# Interface Side Chains of a Minibinder Designed Against a DUF2624 Family Protein

Target, a DUF2624 family protein from unclassified Allobacillus: MNVNYFHQYRVVRMCQHCWSYICIKGTDYRKVDYMIKQLVRMKLAQTSPKEIVQYSQRYNIPLSMSQSEQLLDFIHTKKIDPFSEKDRSLTFSYIEKNIGRQEAINAKKLLEKLAKEYNLEHLL

Starting minibinder, 74 residues: SPEDMSDDELDEKILKMQREIPRMAKRMAEKLDRMVAEGFSPEEVEREKERAERELERARRVFRRLLDERMKRQ

Computed backbone of the complex, before any changes:
């Protein structure tokens, strides 16, 4: 078995985030990150409670329509930035206090699943 | 052509490719790992790697054109 070929391909696979930098040579990565964040912020601002329920069902993460409405009212009223750790912490604290601890856990899992699906984990 | 897309079509395509390009790269890397494990020759593995890299590069160029068009509209 040729160990050098194994290490070479493992490095490529393990560098998925570095792969993003390599893949877009000649583009300012800050501009790409900024653009993707803007698109996601716009999508969050336009998201309906029904869409949140649909995502929660897809990932088997229980959030009711009522809970999704309350969550989105907070997010939209406070203009939560999903890419700000402070804003995320405020949101999960709001859910825990006003909705419930399990619902805060569920919302955090939903964020993680969405971030993974849309390749956004490196931007959080 | 990106210039012919509506704003909604363009944004949807950008987000779709943001999701799909890393998945494509991961699947290609997994295929190369399987080829090594199955005893394909170094020459065969290298040919497949070069094919995968060309396919990824084409996808990145399409993505770059979508991003450039979106920036023009701002």
């Amino acid at each position: 078995m040729n160990v050098n070929y194994f290490h070479q391909y493992r490095v490529v696979r393990m560098c998925q985030h570095c792969w993003s930098y390599i893949c877009i040579k000649g583009t300012d990565y800050r501009k790409v990150d900024y653009m993707i964040k803007q698109l996601v912020r716009m999508k969050l601002a336009q998201t309906s409670p029904k869409e949140i329920v649909q995502y929660s069902q897809r990932y088997n993460i229980p959030l009711s329509m009522s809970q999704s409405e309350q969550l989105l009212d907070f997010i939209h009223t406070k203009k939560i930035d999903p890419f700000s750790e402070k804003d995320r912490s405020l949101t999960f604290s709001y859910i825990e206090k006003n909705i419930g601890r399990q619902e805060a856990i569920n919302a955090k899992k939903l964020l993680e699943k969405l971030a993974k699906e849309y390749n956004l984990e490196h931007l959080l | 052509s990106p210039e012919d897309m509506s704003d909604d079509e363009l944004d949807e395509k950008i987000l779709k490719m943001q999701r799909e390009i890393p998945r494509m790269a991961k699947r290609m890397a997994e295929k190369l790992d399987r080829m090594v494990a199955e005893g394909f020759s170094p020459e065969e593995v290298e040919r497949e790697k070069e094919r995968a890299e060309r396919e990824l590069e084409r996808a990145r160029r399409v993505f770059r054109r979508l991003l450039d068009e979106r920036m023009k509209r701002q």

The binder began with two helices laid across the target. It covered a nonpolar patch formed by target Val32, Met35, Ile36 and Leu39, and reached the more polar Glu117, Tyr118 and Asn119. Further contacts ran past target Trp19 to Tyr9 and Tyr5. All structures and binding effects here were inferred by computation, not observed.

Each step applied one or more replacements to the baseline, the best design up to that point, and was judged against it. Replacements always refer to the binder.

## The nonpolar patch and the outlying contacts

The first step, D11Q/R19Q, was predicted to weaken binding greatly. On binder helix 1, Asp11 had rested against target Leu39, while Arg19 had lain along target Glu117 and Tyr118, forming a salt bridge with the glutamate. The variant could not be placed reliably on the target. Glutamine cannot supply that charge pair, a plausible cause, although the two replacements were not separated. The starting design remained the baseline.

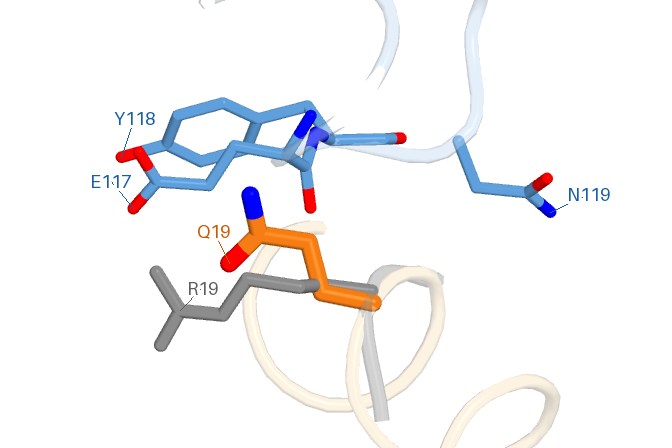
R19Q overlaid on the baseline pose, with the old side chain in gray, the new one in orange, and target Glu117, Tyr118 and Asn119 in blue. These views use one predicted model apiece and draw its polar contacts as dashes; only those that persist from model to model count as bonds in the text.

With V45D/R70G, computed binding went down sharply. Both positions lie on binder helix 2, where Val45 had touched target Tyr9 and Arg70 had leaned on target Met35. No dependable arrangement emerged afterwards. Aspartate brings charge to a nonpolar contact, and glycine removes a side chain while loosening a helix, so either could have been responsible.

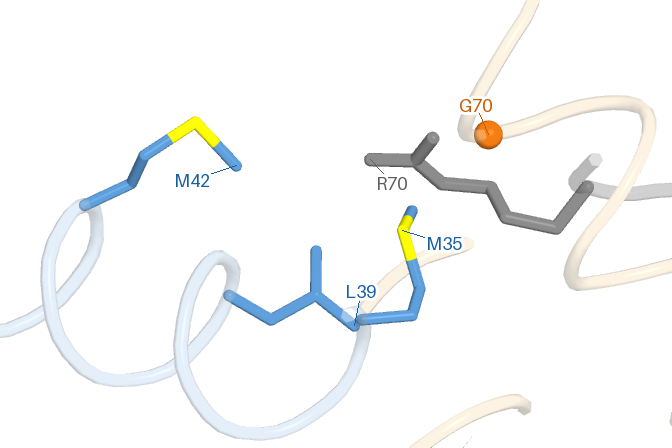
R70G beside target Met35, Leu39 and Met42.

The I14V/L32E variant underperformed in silico by a wide margin. Binder Ile14 had contacted target Leu39, whereas Leu32, further along binder helix 1, had no consistent partner. The variant's position was uncertain. Valine may have been too short for the old contact, or glutamate may have disturbed the binder's own packing.

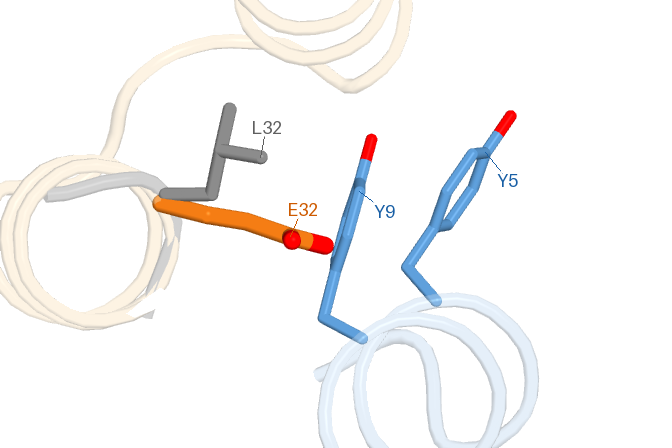
L32E superimposed on the baseline pose, near target Tyr5 and Tyr9.

For Q18E/L67W, the prediction was much weaker binding. Binder Gln18 had touched target Ile36 and hydrogen-bonded to the backbone of target Asn119, and binder Leu67 had met target Val32. Glutamate lacks glutamine's hydrogen-bond donor, and tryptophan needs far more room than leucine. Without a trustworthy model of the complex, both explanations stayed tentative.

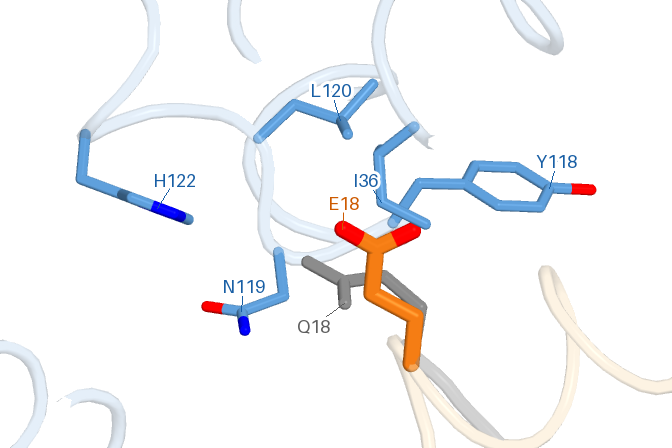
Q18E overlaid on the baseline pose, among target Ile36, Tyr118, Asn119 and Leu120.

After A25V/L67P, computed binding fell steeply. The small Ala25 of binder helix 1 had sat against target Trp19, and binder Leu67 against target Val32; neither new residue could be located with confidence. Proline interrupts helical hydrogen bonding and may have distorted helix 2, though crowding by the branched valine was also possible.

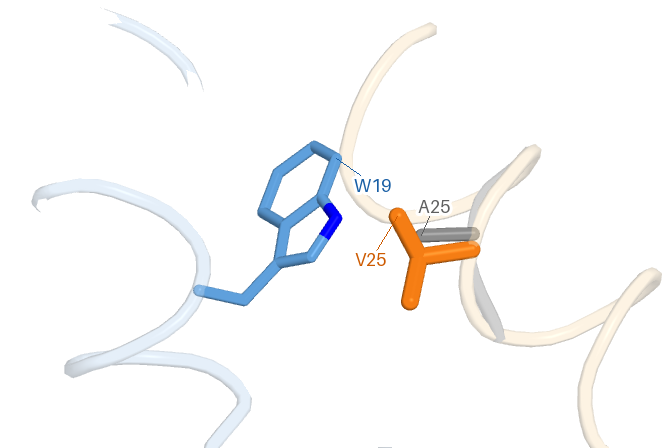
A25V laid onto the baseline pose, next to target Trp19.

The pair D11E/P42A underperformed heavily in silico. Binder Asp11 had contacted target Leu39, and Pro42, near the start of binder helix 2, had contacted target Tyr5. The variant had no well-defined placement. One replacement preserved charge and the other was small, so the old contacts did not readily explain a loss this large.

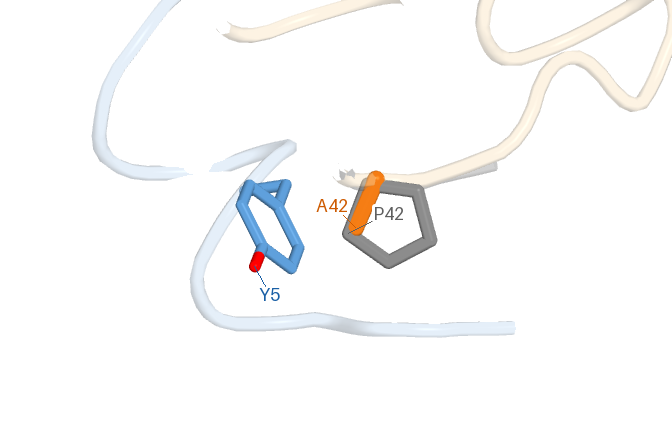
P42A superimposed on the baseline pose, beside target Tyr5.

The step I14Q/M71W was predicted to weaken binding severely. Binder Ile14 had offered a nonpolar surface to target Leu39, and binder Met71 had fitted against target Lys31 and Met35. No reliable complex followed. A polar amide may have suited the leucine poorly, or a rigid indole may not have fitted where flexible methionine had. The baseline was still the starting design.

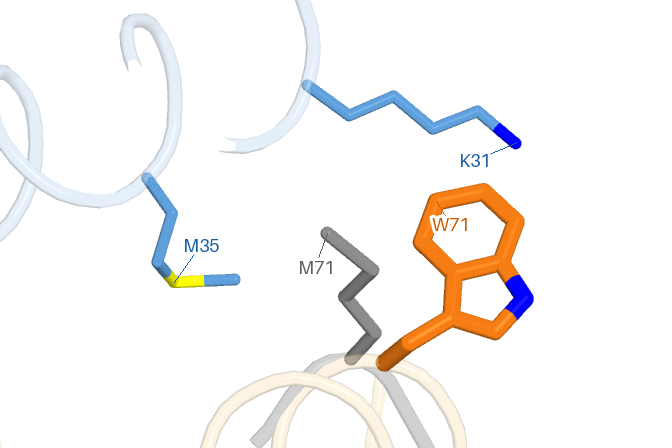
M71W overlaid on the baseline pose, with target Lys31 and Met35.

## Around target Trp19, Tyr9 and the Glu117 segment

With Q18Y/L32I, computed binding stayed about level. In place of the hydrogen bond to target Asn119, binder Tyr18 made one to target His122, and its ring lay against that residue, Trp19 and Ile36. Binder Ile32, like the leucine, had no lasting target contact. The binder shifted, bringing its Ala29 to target Val12 and its Phe63 to target Trp19, while its Pro22 and Ala25 left target Asn119 and Trp19. Gains and losses perhaps cancelled, and the pair was not kept.

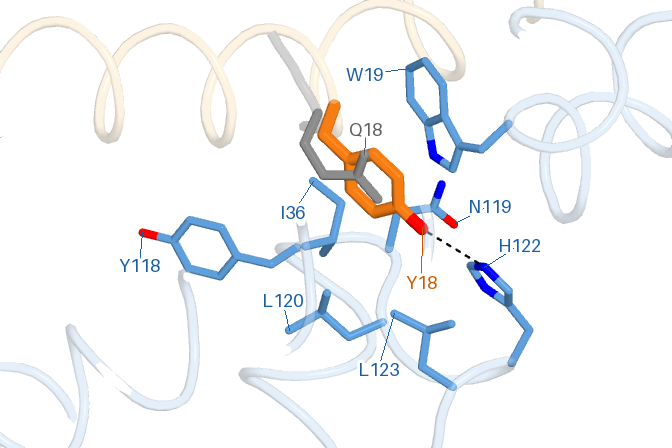
Q18Y among target Trp19, Ile36, Asn119 and His122.

The P42V/E46Y variant underperformed the baseline in silico. Early in binder helix 2, Pro42 had met target Tyr5, and Glu46 had only grazed target Tyr9. A tyrosine might in principle pair with these aromatic rings, but the variant's placement was too uncertain to show it. Both steps that removed the proline lost ground, though neither tested it alone.

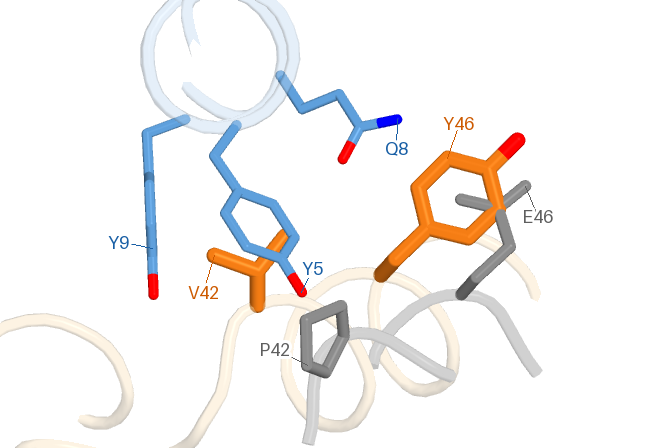
P42V/E46Y near target Tyr5, Gln8 and Tyr9.

The single replacement R23K left predicted binding essentially unchanged. Arg23 on binder helix 1 had brushed target Glu117, and lysine made no persistent contact. The pose moved, and binder Phe63 parted from target Ile24. Neither contact seemed to count for much, and the baseline was retained.

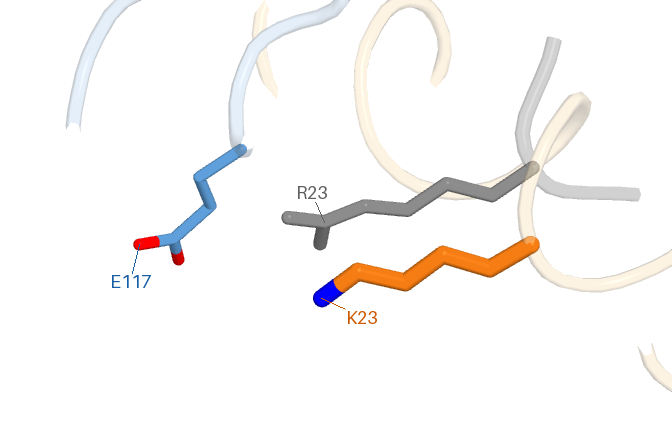
R23K beside target Glu117.

Under R19Y/R60Y, computed binding went far down. Binder Arg19 had supplied the salt bridge to target Glu117. Arg60, on binder helix 2, had lain against target Trp19 and Cys23 and hydrogen-bonded to the cysteine's backbone. The tyrosine variant found no convincing position. Losing both positive charges and their polar interactions may have been the cause, but the share of each was unknown.

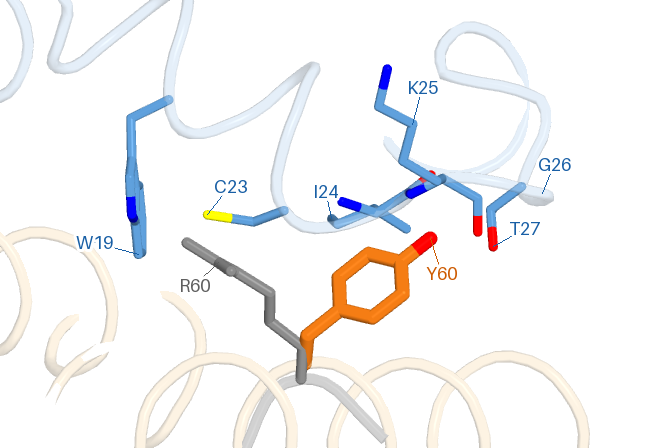
R60Y laid onto the baseline pose, near target Trp19, Cys23, Ile24 and Thr27.

The single replacement Q18L was predicted to strengthen binding. Binder Leu18 kept the contact with target Ile36, added target Trp19 and Ile22, and hydrogen-bonded to target Asn119 through its own backbone. As the pose shifted, binder Glu12 formed a salt bridge with target Lys43, binder Leu15 reached target Tyr118, and binder Ile21 met target Ile22. Binder Ala25 and Phe63 lost their contacts with target Trp19 and Ile24.

The gain belonged to this replacement alone. A medium-sized nonpolar side chain apparently suited these largely hydrophobic surroundings, consistent with the lack of benefit from the pairs containing charged glutamate or bulkier tyrosine. Q18L entered the baseline.

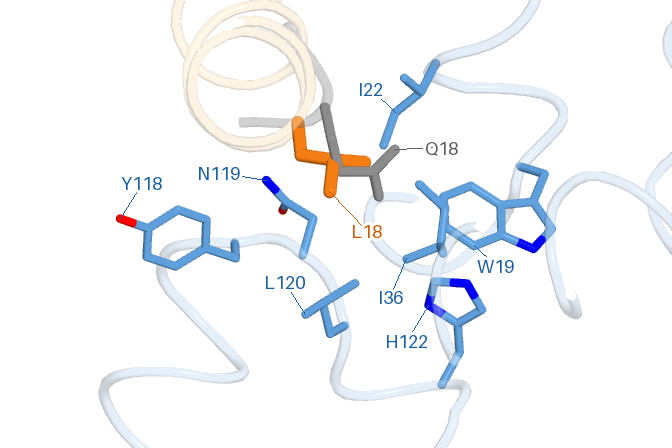
Q18L among target Trp19, Ile22, Ile36 and Asn119.

## The target helix from Met35 to Lys43 and neighboring Tyr118

The Q74F variant performed on a par with the new baseline in silico. The binder's terminal Gln74 had scarcely reached target Met35, whereas phenylalanine covered target Met35, Gln38 and Met42. In the shifted pose, binder Asp8 paired with target Lys43, but binder Ala25, Leu32 and Asp33 left target Tyr21, Tyr9 and Phe6, respectively. Contact gained at one end may have been paid for at the other, and Q74F was not carried forward.

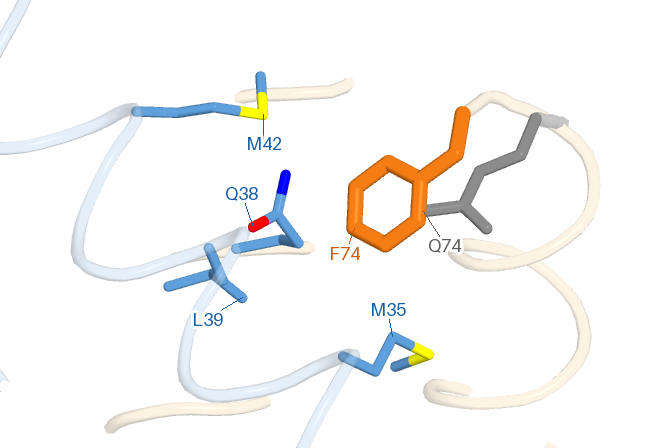
Q74F with target Met35, Gln38, Leu39 and Met42.

With R19F/R64K, computed binding went down. Binder Phe19 lay against target Glu117 and Tyr118 but lacked arginine's salt bridge to the former and hydrogen bond to the latter. Binder Lys64 touched target Ile24 just as arginine had. Among other adjustments, binder Leu18 exchanged target Ile22 for Leu120, and binder Leu15 lost target Lys43. The missing polar interactions were the likelier cause, since every pair that removed binder Arg19 underperformed, although none isolated it.

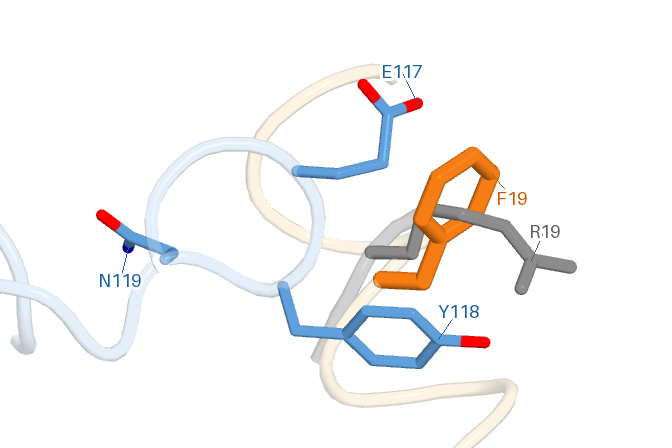
R19F beside target Glu117, Tyr118 and Asn119.

On its own, L15I was predicted to weaken binding. On binder helix 1, isoleucine touched the same target residues as leucine: Leu39, Lys43 and Tyr118. Elsewhere, binder Leu18 lost target Ile22 and binder Lys49 lost target Tyr9. The local contacts did not explain the result; branching next to the backbone may have fitted the helix or the site less well. The baseline kept its leucine.

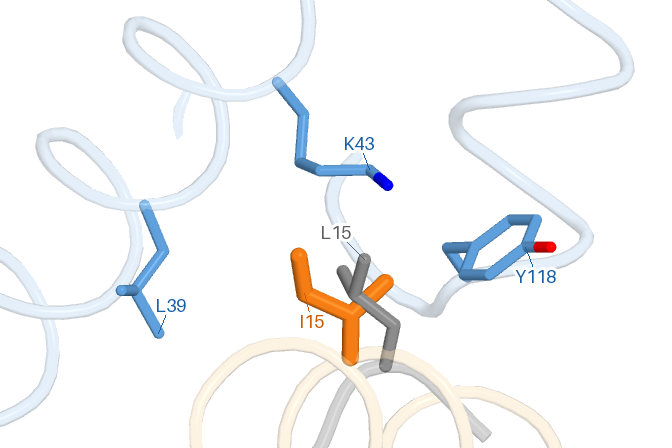
L15I among target Leu39, Lys43 and Tyr118.

The pair L15F/L32A outperformed the baseline in silico. Binder Phe15 retained target Leu39 and Tyr118 and reached Val40 in place of Lys43. Binder Ala32 touched target Val3, where the baseline's leucine had touched target Tyr9. The accompanying shift separated binder Asp11 from target Leu39 and binder Leu18 from target Ile22, and broke the salt bridge between binder Glu12 and target Lys43.

An aromatic ring, larger than leucine and free of isoleucine's early branch, may have filled this nonpolar site more completely. The alanine could also have helped the binder settle differently. Both replacements joined Q18L in the baseline.

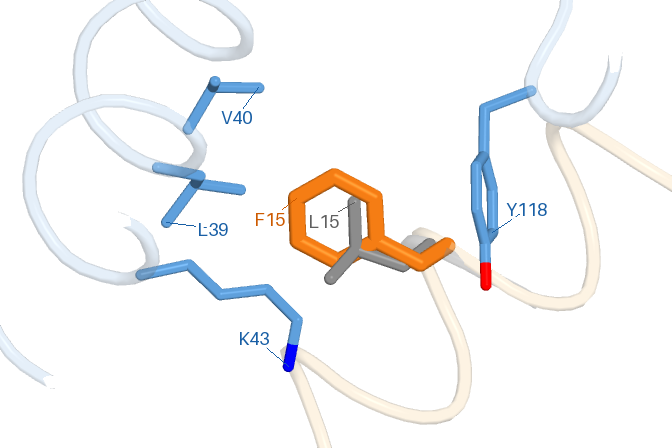
L15F among target Leu39, Val40, Lys43 and Tyr118.

After E53L/Q74M, computed binding went up. Glu53 on binder helix 2 had made only glancing contact with target Phe6, and leucine had no regular partner. Binder Met74 lay against target Gln38, Leu39 and Met42, where glutamine had merely skimmed Gln38. The binder moved, placing its Arg64 against target Met35 and near the like-charged target Lys31. Binder Leu18, Ile21 and Pro22 withdrew from target Trp19, Ile22 and Tyr21, respectively.

Flexible methionine may have adapted well to this surface. However, phenylalanine had made similar contacts on an earlier baseline without benefit, and an indirect effect of binder Leu53 could not be excluded. Both replacements were kept.

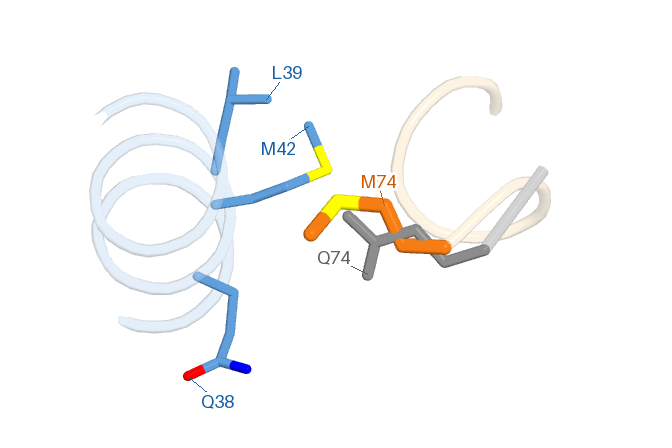
Q74M with the previous binder laid onto the new pose, beside target Gln38, Leu39 and Met42.

## The interface as a whole

The best design overall carried L15F/Q18L/L32A/E53L/Q74M. It far outperformed the starting design in silico, and its interface was modelled with confidence.

Its sequence: SPEDMSDDELDEKIFKMLREIPRMAKRMAEKADRMVAEGFSPEEVEREKERALRELERARRVFRRLLDERMKRM

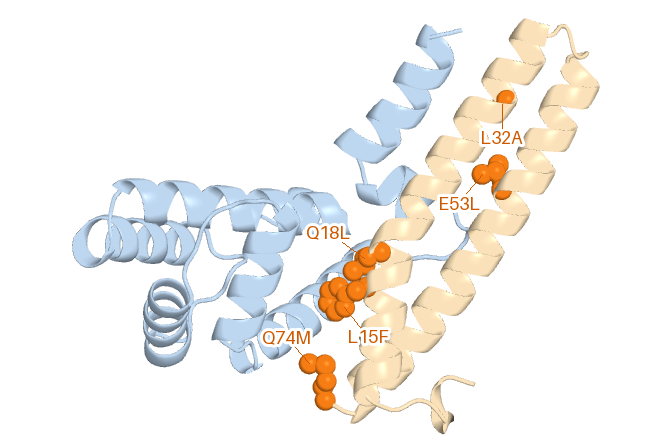
The whole final complex, with the target in pale blue, the binder in pale orange, and side chains that differ from the start as orange spheres.

The predictions favored nonpolar coverage of the target helix from Met35 to Lys43, together with target Tyr118 and Leu120. On binder helix 1, this meant Ile14 against target Leu39, an aromatic Phe15 among target Leu39, Val40, Lys43 and Tyr118, and an aliphatic Leu18 against target Tyr118 and Leu120. Only the leucine's benefit was isolated. From helix 2 and the terminus, binder Phe63, Leu67, Met71 and Met74, along with the long side chain of Arg70, covered target Met35, Ile36, Gln38, Leu39 and Met42.

At the margins, the favored design offered complementary charges: binder Arg19 for target Glu117, and binder Asp11 for target Lys43. Target Asn119 was held by the backbone of binder Leu18 and by contact with binder Pro22.

The predictions disfavored isoleucine at binder position 15. With less certainty, because the replacements came in pairs, they also argued against removing the binder's Arg19 or Asp11, shortening its Ile14 or making it polar, placing acidic residues at its positions 18, 32 or 45, and introducing tryptophan, proline or glycine where helix 2 met the target's nonpolar patch.